A binder for this site on the RelE/StbE mRNA interferase from Eubacteriales faces a mixed chemical problem. Exposed aromatic and aliphatic side chains lie among acidic and basic ones, so covering the nonpolar surface risks burying a charge without a partner. The binder here is a nanobody. All structures and binding outcomes are computational predictions, with no measurement behind them.

Target sequence: MREVDAVRYSKAAQKFIKKQDAKERNRIKKAIEDNLKHVPATGDIKPLAGFFDGRKRLQIGSIRIIFKYDKDNHLLILSILDIGNRGDIYK

Starting nanobody: QVQLVESGGGLVQAGDSLRLSCAASGRTSGVQELGWFRQAPGKERERVASIDVRGGYTDYADSVKGRFTISRDNAKRTLYLQMNTLKPEDTAVYYCAAAFSSGRKYWGQGTQVTVSS

The two are predicted to dock like this:
Amino acid sequence: MREVDAVRYSKAAQKFIKKQDAKERNRIKKAIEDNLKHVPATGDIKPLAGFFDGRKRLQIGSIRIIFKYDKDNHLLILSILDIGNRGDIYK
Amino acid sequence: QVQLVESGGGLVQAGDSLRLSCAASGRTSGVQELGWFRQAPGKERERVASIDVRGGYTDYADSVKGRFTISRDNAKRTLYLQMNTLKPEDTAVYYCAAAFSSGRKYWGQGTQVTVSS
């Protein structure tokens, strides 16, 4: 198991997080820390059809976290591409 | 269905720049990701760059990072690839591609880029 070297959040993900109350923000942050800040990722994960880049989603209750891993030089980067409710993003 | 048509390929010298365009016609509702792929003779097609329609996230193959830039113009329904500091290793047929929420993927016919030393 390898820990990621950094986490990047898209503007869309940041905007969604800012709209949540403190309880939900903490739940999202904990889910990312517990499941995604390492490779292999853990939790309720499925690949997303309709993308070339191999992005996946982590499902936590009604919330979907869209993510992928990138390499930058020798660094392993977790990119959080989007966050939303399961009915609102990506069918 | 969507139709994708690439243009802007050609023969250039190492170090030159070139801009590829991809015009989309037909139905584009449901497109989630657009990208540029390339295939050199005897090699497998590889992703060069992609852009997420919803979030604007871009991703690049390591071999082109810092040299190539993907962009799009929604009003013109056009995808671009700016290729700077071209190398002979960039020689390939370049394909525009679109991925839809249905899972369907569509490809253009390709445009040849040849970089001489």

Numbering runs sequentially along each chain and follows no antibody scheme. Every replacement is in the binder, and each variant is compared with the template, the best design so far.

## Positions 57 and 99

The first variant combines Y to K at position 57 in CDR2 with A to I at position 99 in CDR3. The tyrosine lies against target L81, the alanine against target loop residues G50, F51 and F52. Predicted binding is much weaker, with no reliable placement. Crowding by isoleucine or the new charge could be responsible.

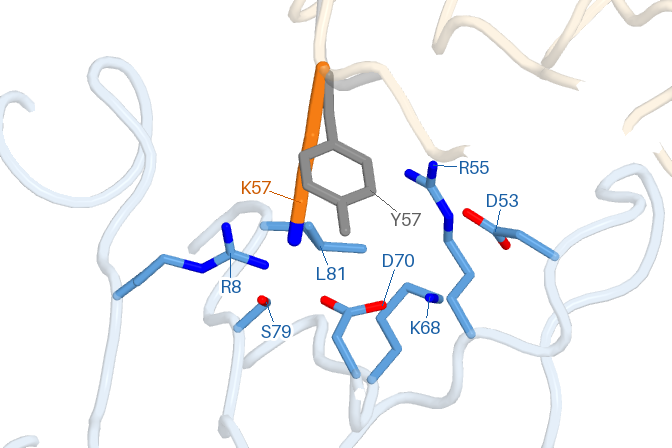
Y to K at position 57, overlaid on the template's pose near target K68 and L81, with the old side chain gray, the new orange and target residues blue. Dashes in these pictures mark polar contacts in a single prediction; the discussion ignores those that don't recur across predictions.

## Positions 32 and 103

Q to A at position 32 in CDR1 accompanies G to T at position 103 in CDR3. The glutamine hydrogen-bonds to the target backbone at A49 and G50 and touches F51 and Y90; the glycine grazes the same loop. This variant is far less likely to bind, by the model, and its pose is uncertain. Alanine cannot make those side-chain hydrogen bonds, though threonine may also disturb CDR3.

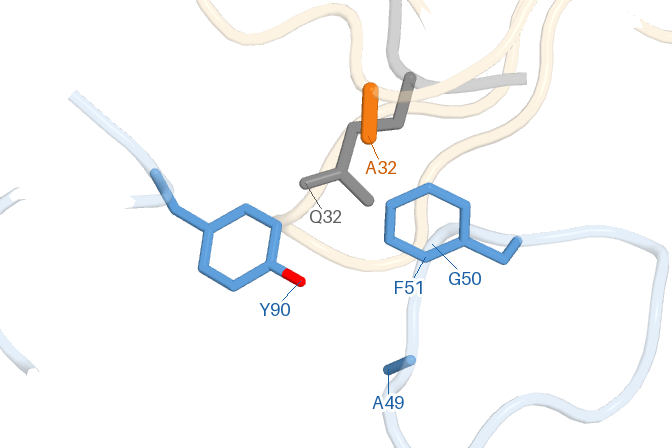
Q to A at position 32, with target A49, G50, F51 and Y90.

## Positions 98 and 99

A to I at position 98 joins A to F at position 99. The first alanine brushes target F52, and the second sits against G50 through F52. The result is a much poorer predicted binder with no dependable pose, perhaps because the added bulk cannot fit.

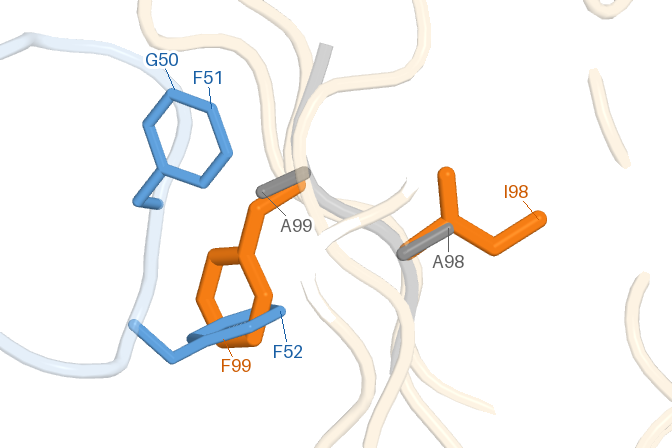
A to I at position 98 and A to F at position 99, overlaid on the template's pose beside target G50, F51 and F52.

## Position 32

Q to R at position 32 replaces the glutamine bonded to the target backbone at A49 and G50. Predicted binding is improved, and this becomes the template. Arginine keeps the A49 hydrogen bond and rests against G50, F51 and Y90. Its long, flat-ended side chain probably suits a site offering backbone carbonyls beside aromatic rings.

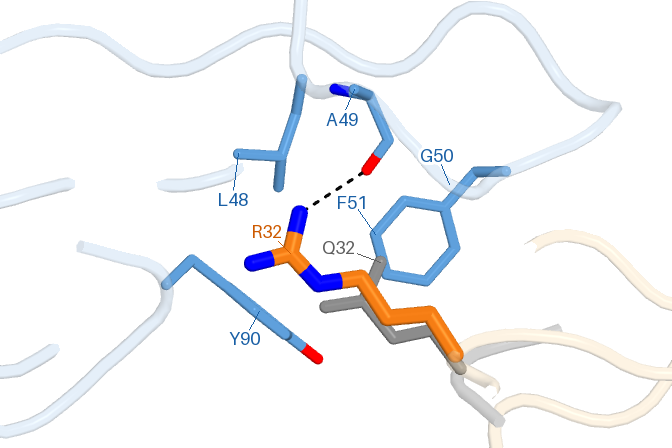
Q to R at position 32, with target A49, G50, F51 and Y90.

## Position 57

Y to L at position 57 removes a ring touching target K68 and L81. The variant is expected to be a weaker binder. Leucine makes no lasting contact, apparently falling short of the target in this template.

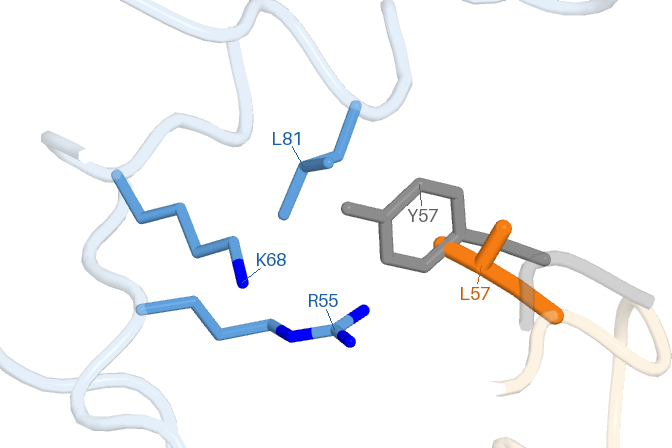
Y to L at position 57, with target K68 and L81.

## Positions 33 and 101

E to D at position 33 in CDR1 comes with S to A at position 101 in CDR3. The glutamate touches target F51 and F52, hydrogen-bonds to the F52 backbone and pairs with R55, close to acidic D53; the serine skims A49. Predicted binding is stronger, and both replacements are kept. Aspartate loses the salt bridge but retains the rest, while alanine still skims A49. Binder R47 displaces W107 as a partner of target F52, and binder D52 and D59 gain contacts. The interface may settle more closely, but neither replacement can be credited alone.

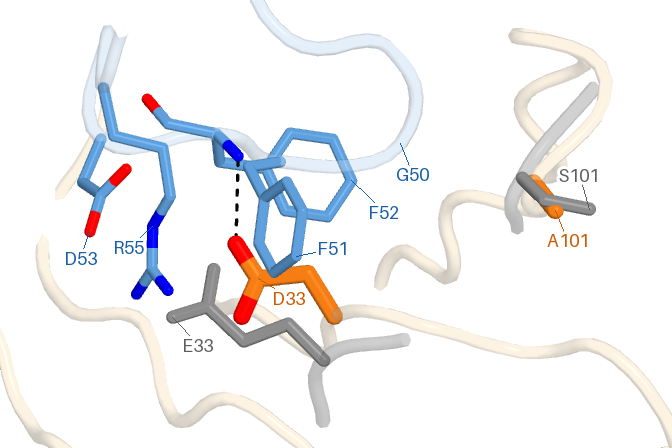
E to D at position 33 and S to A at position 101, with target F51, F52, D53 and R55.

## Positions 33 and 54

D to I at position 33 is paired with R to N at position 54 in CDR2. The aspartate bonds to the target F52 backbone, and the arginine bridges to D82 while touching I89 and Y90. Predicted binding is sharply reduced, and no pose is trustworthy. Losing either polar anchor could explain this.

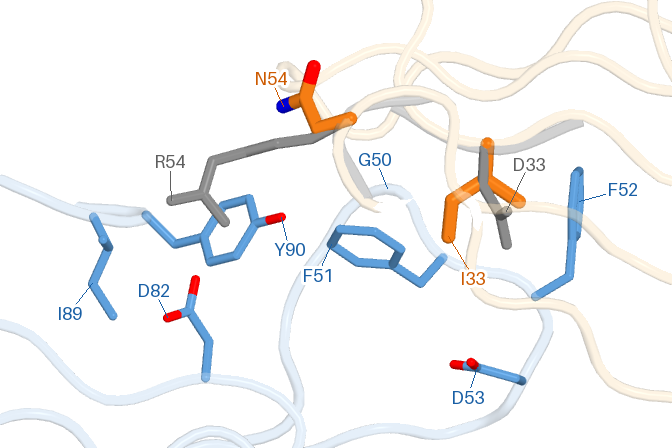
D to I at position 33 and R to N at position 54, overlaid on the template's pose near target F52, D82 and Y90.

## Positions 97 and 98

A to L at position 97 and A to F at position 98 alter CDR3 alanines that touch target F52, the second only lightly. This is a poorer predicted binder. Leucine still meets F52, but phenylalanine finds no stable partner, and binder R47 and K105 lose the target ring. Bulk seems to disrupt its surroundings.

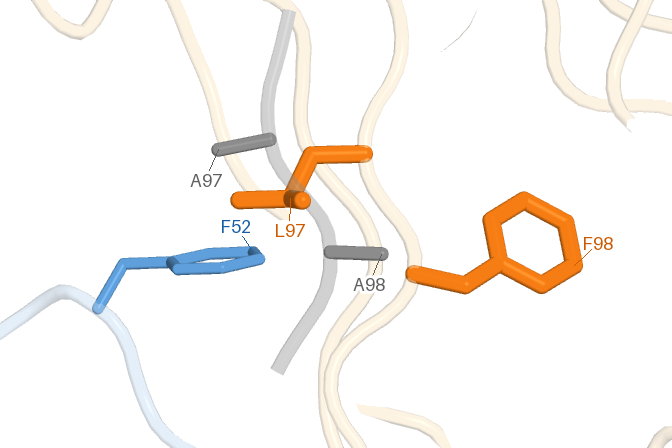
A to L at position 97 and A to F at position 98, with target F52.

## Position 97

A to G at position 97 removes a methyl group lying against target F52. Predicted binding is essentially unchanged, so the template stays. Glycine hardly reaches the ring, but binder W107 now does, possibly compensating.

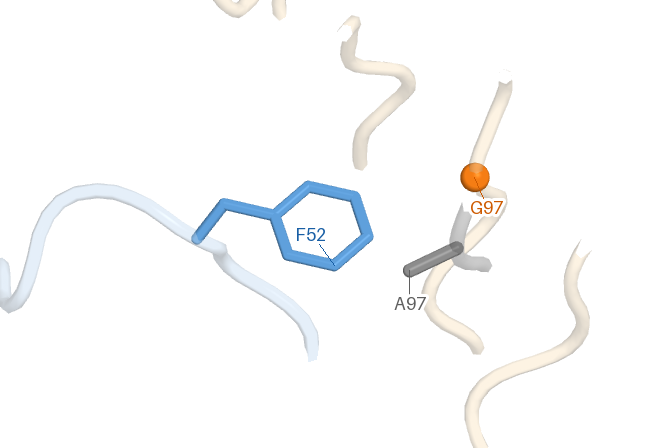
A to G at position 97, with target F52.

## Positions 33 and 99

This variant carries D to Y at position 33 and A to S at position 99. The aspartate contacts target F51 and F52, and the alanine G50 and F52. It is expected to be a much weaker binder and cannot be placed reliably. Tyrosine may be too large here, although serine could contribute.

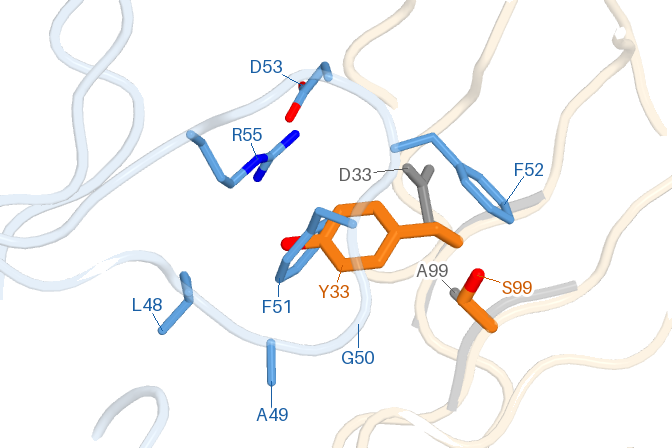
D to Y at position 33 and A to S at position 99, overlaid on the template's pose along target L48 through D53.

## Position 55

G to L at position 55 adds a side chain where CDR2 has no persistent target contact. The variant is more likely to bind, by the model, and becomes the template. Leucine reaches target A12, in a helix, and D82, in a strand, plausibly covering unused surface. Binder D33 also ceases to sit near the like charge of target D53.

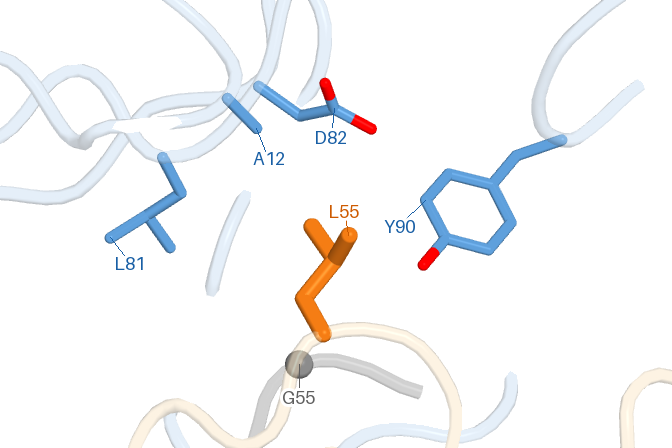
G to L at position 55, with target A12, L81 and D82.

## Position 52

D to I at position 52 in CDR2 replaces the salt-bridge partner of target R55. Predicted binding is far weaker. Isoleucine touches target F51, while binder L55 loses target D82. Nonpolar contact is apparently a poor substitute for this charge pair.

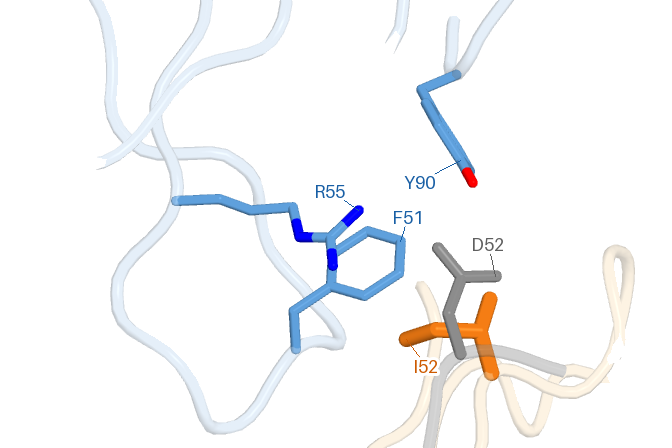
D to I at position 52, with target F51, R55 and Y90.

## Positions 57 and 100

Y to K at position 57 returns with F to K at position 100 in CDR3. The tyrosine touches target L81, and the phenylalanine grazes A49 and G50. Predicted binding is reduced. Both lysines preserve those contacts, but neither forms a salt bridge, so their charges may cost something without return.

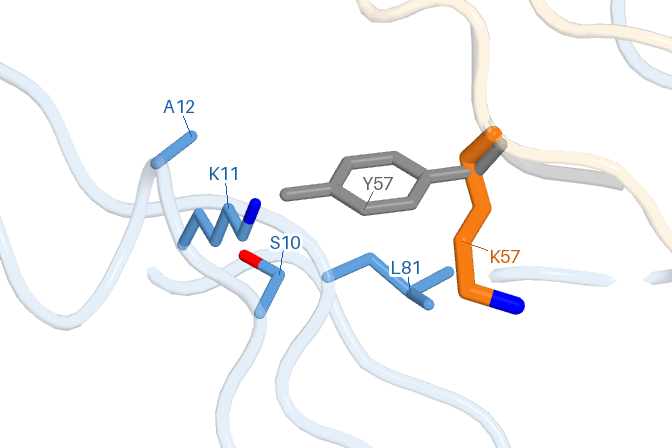
Y to K at position 57, with target S10, K11, A12 and L81.

## Positions 57 and 105

Y to L at position 57 now accompanies K to R at position 105 in CDR3. The old residues touch target L81 and F52, respectively. This is a better predicted binder, and both replacements carry forward. Arginine stays against F52, while leucine meets S10 and L81. The same leucine previously made no contact, so intervening changes, perhaps binder L55, may have repositioned CDR2. The gain could equally come from arginine.

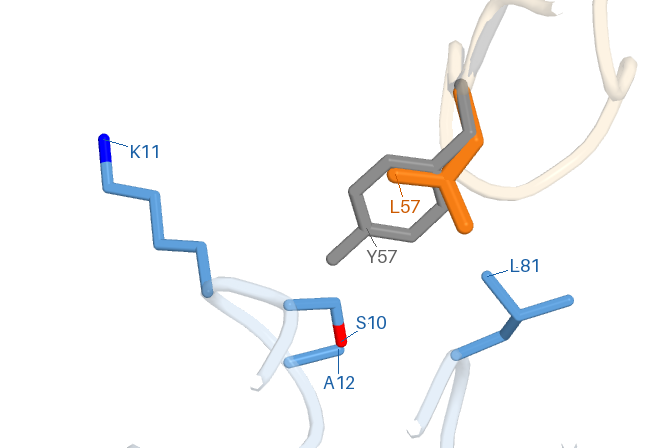
Y to L at position 57, with target S10, K11, A12 and L81.

## Positions 55 and 99

L to R at position 55 is combined with A to S at position 99. The leucine touches target A12 and D82, the alanine G50 and F52. Predicted binding is weaker. Arginine bridges to D82 and serine hydrogen-bonds to the G50 backbone, but binder R54 loses its hydrogen bond to target Y90. The neighboring arginines may compete, or burying the new polar groups may outweigh their bonds.

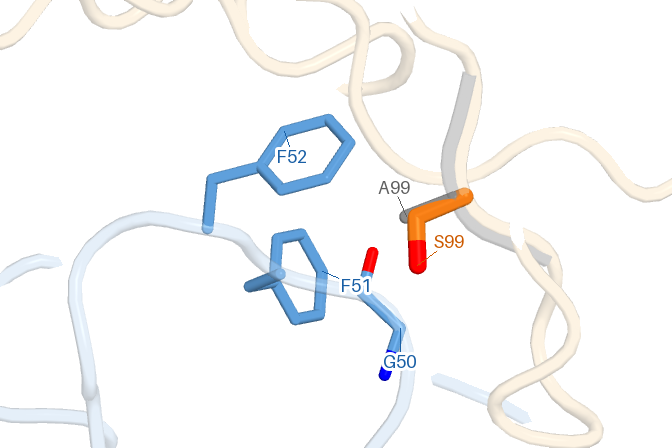
A to S at position 99, with target G50, F51 and F52.

## Positions 32 and 59

R to F at position 32 joins D to Y at position 59 in CDR2. The arginine bonds to the target A49 backbone, and the aspartate pairs with K68, near acidic D70. The variant is much less likely to bind, by the model, and has no credible pose. Either lost polar interaction could be the cause.

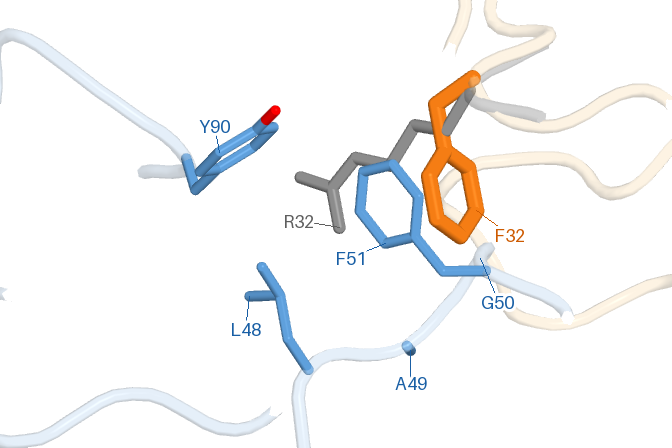
R to F at position 32, overlaid on the template's pose near target A49, G50, F51 and Y90.

## Position 50

S to L at position 50 enlarges a CDR2 residue touching target F52. Predicted binding is about the same, and serine is retained. Leucine keeps the contact; binder W107 gains F52 as R47 loses it, and binder R105 bonds to the target F51 backbone. These exchanges may roughly cancel.

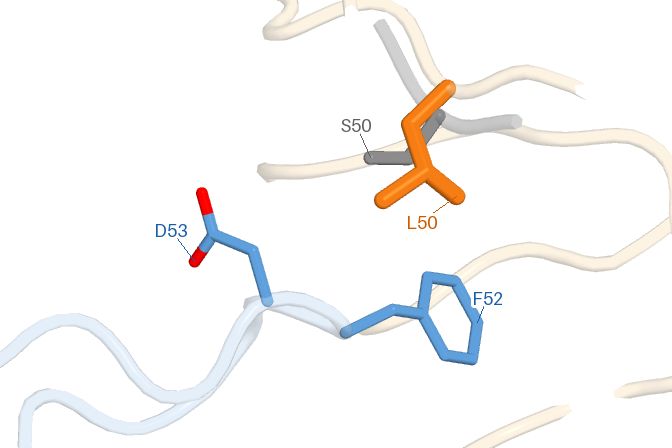
S to L at position 50, with target F52 and D53.

## Position 97

A to R at position 97 replaces the alanine beside target F52. Predicted binding is greatly reduced, leaving no convincing pose. A long, charged side chain probably cannot fit among the residues surrounding that ring.

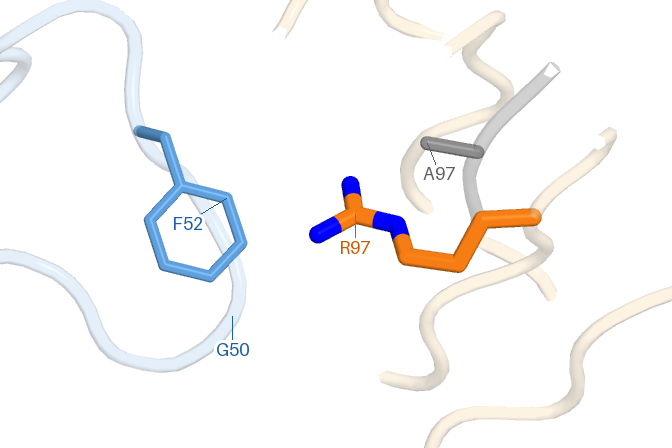
A to R at position 97, overlaid on the template's pose near target G50 and F52.

## What the target asks of a binder

The best design carries R32, D33, L55, L57, A101 and R105. It is expected to be a much stronger binder than the starting nanobody, and its interface is predicted with confidence.

Final sequence: QVQLVESGGGLVQAGDSLRLSCAASGRTSGVRDLGWFRQAPGKERERVASIDVRLGLTDYADSVKGRFTISRDNAKRTLYLQMNTLKPEDTAVYYCAAAFASGRRYWGQGTQVTVSS

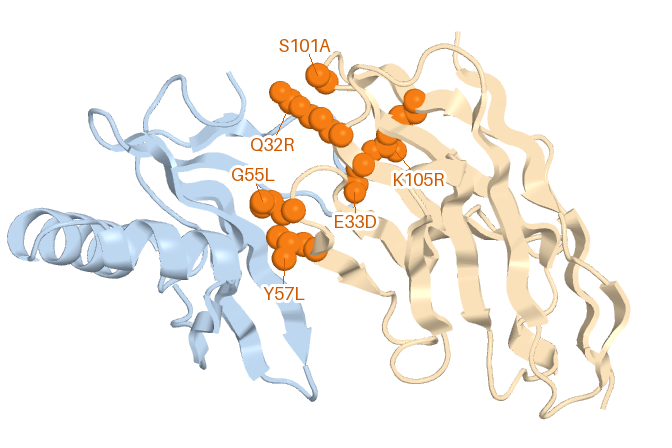
The final complex, with the target pale blue, the binder pale orange and side chains differing from the start as orange spheres.

The predictions favor enclosing target F52 with binder F37, R47, S50, A97, A99 and R105, keeping positions 97 through 99 small. They favor arginine at position 32 and aspartate at 33, both hydrogen-bonded to the target loop's backbone.

In CDR2, the favored design pairs binder D52 with target R55, binder R54 with target D82, and binder D59 with target K68, although only the first pair is tested alone. Leucine at 55 covers target A12, and leucine at 57 suits L81 only in the later context.

The predictions argue against bulk at the base of CDR3, unpartnered charges and trading polar anchors for hydrophobic side chains. Even added salt bridges and hydrogen bonds do not guarantee better predicted binding.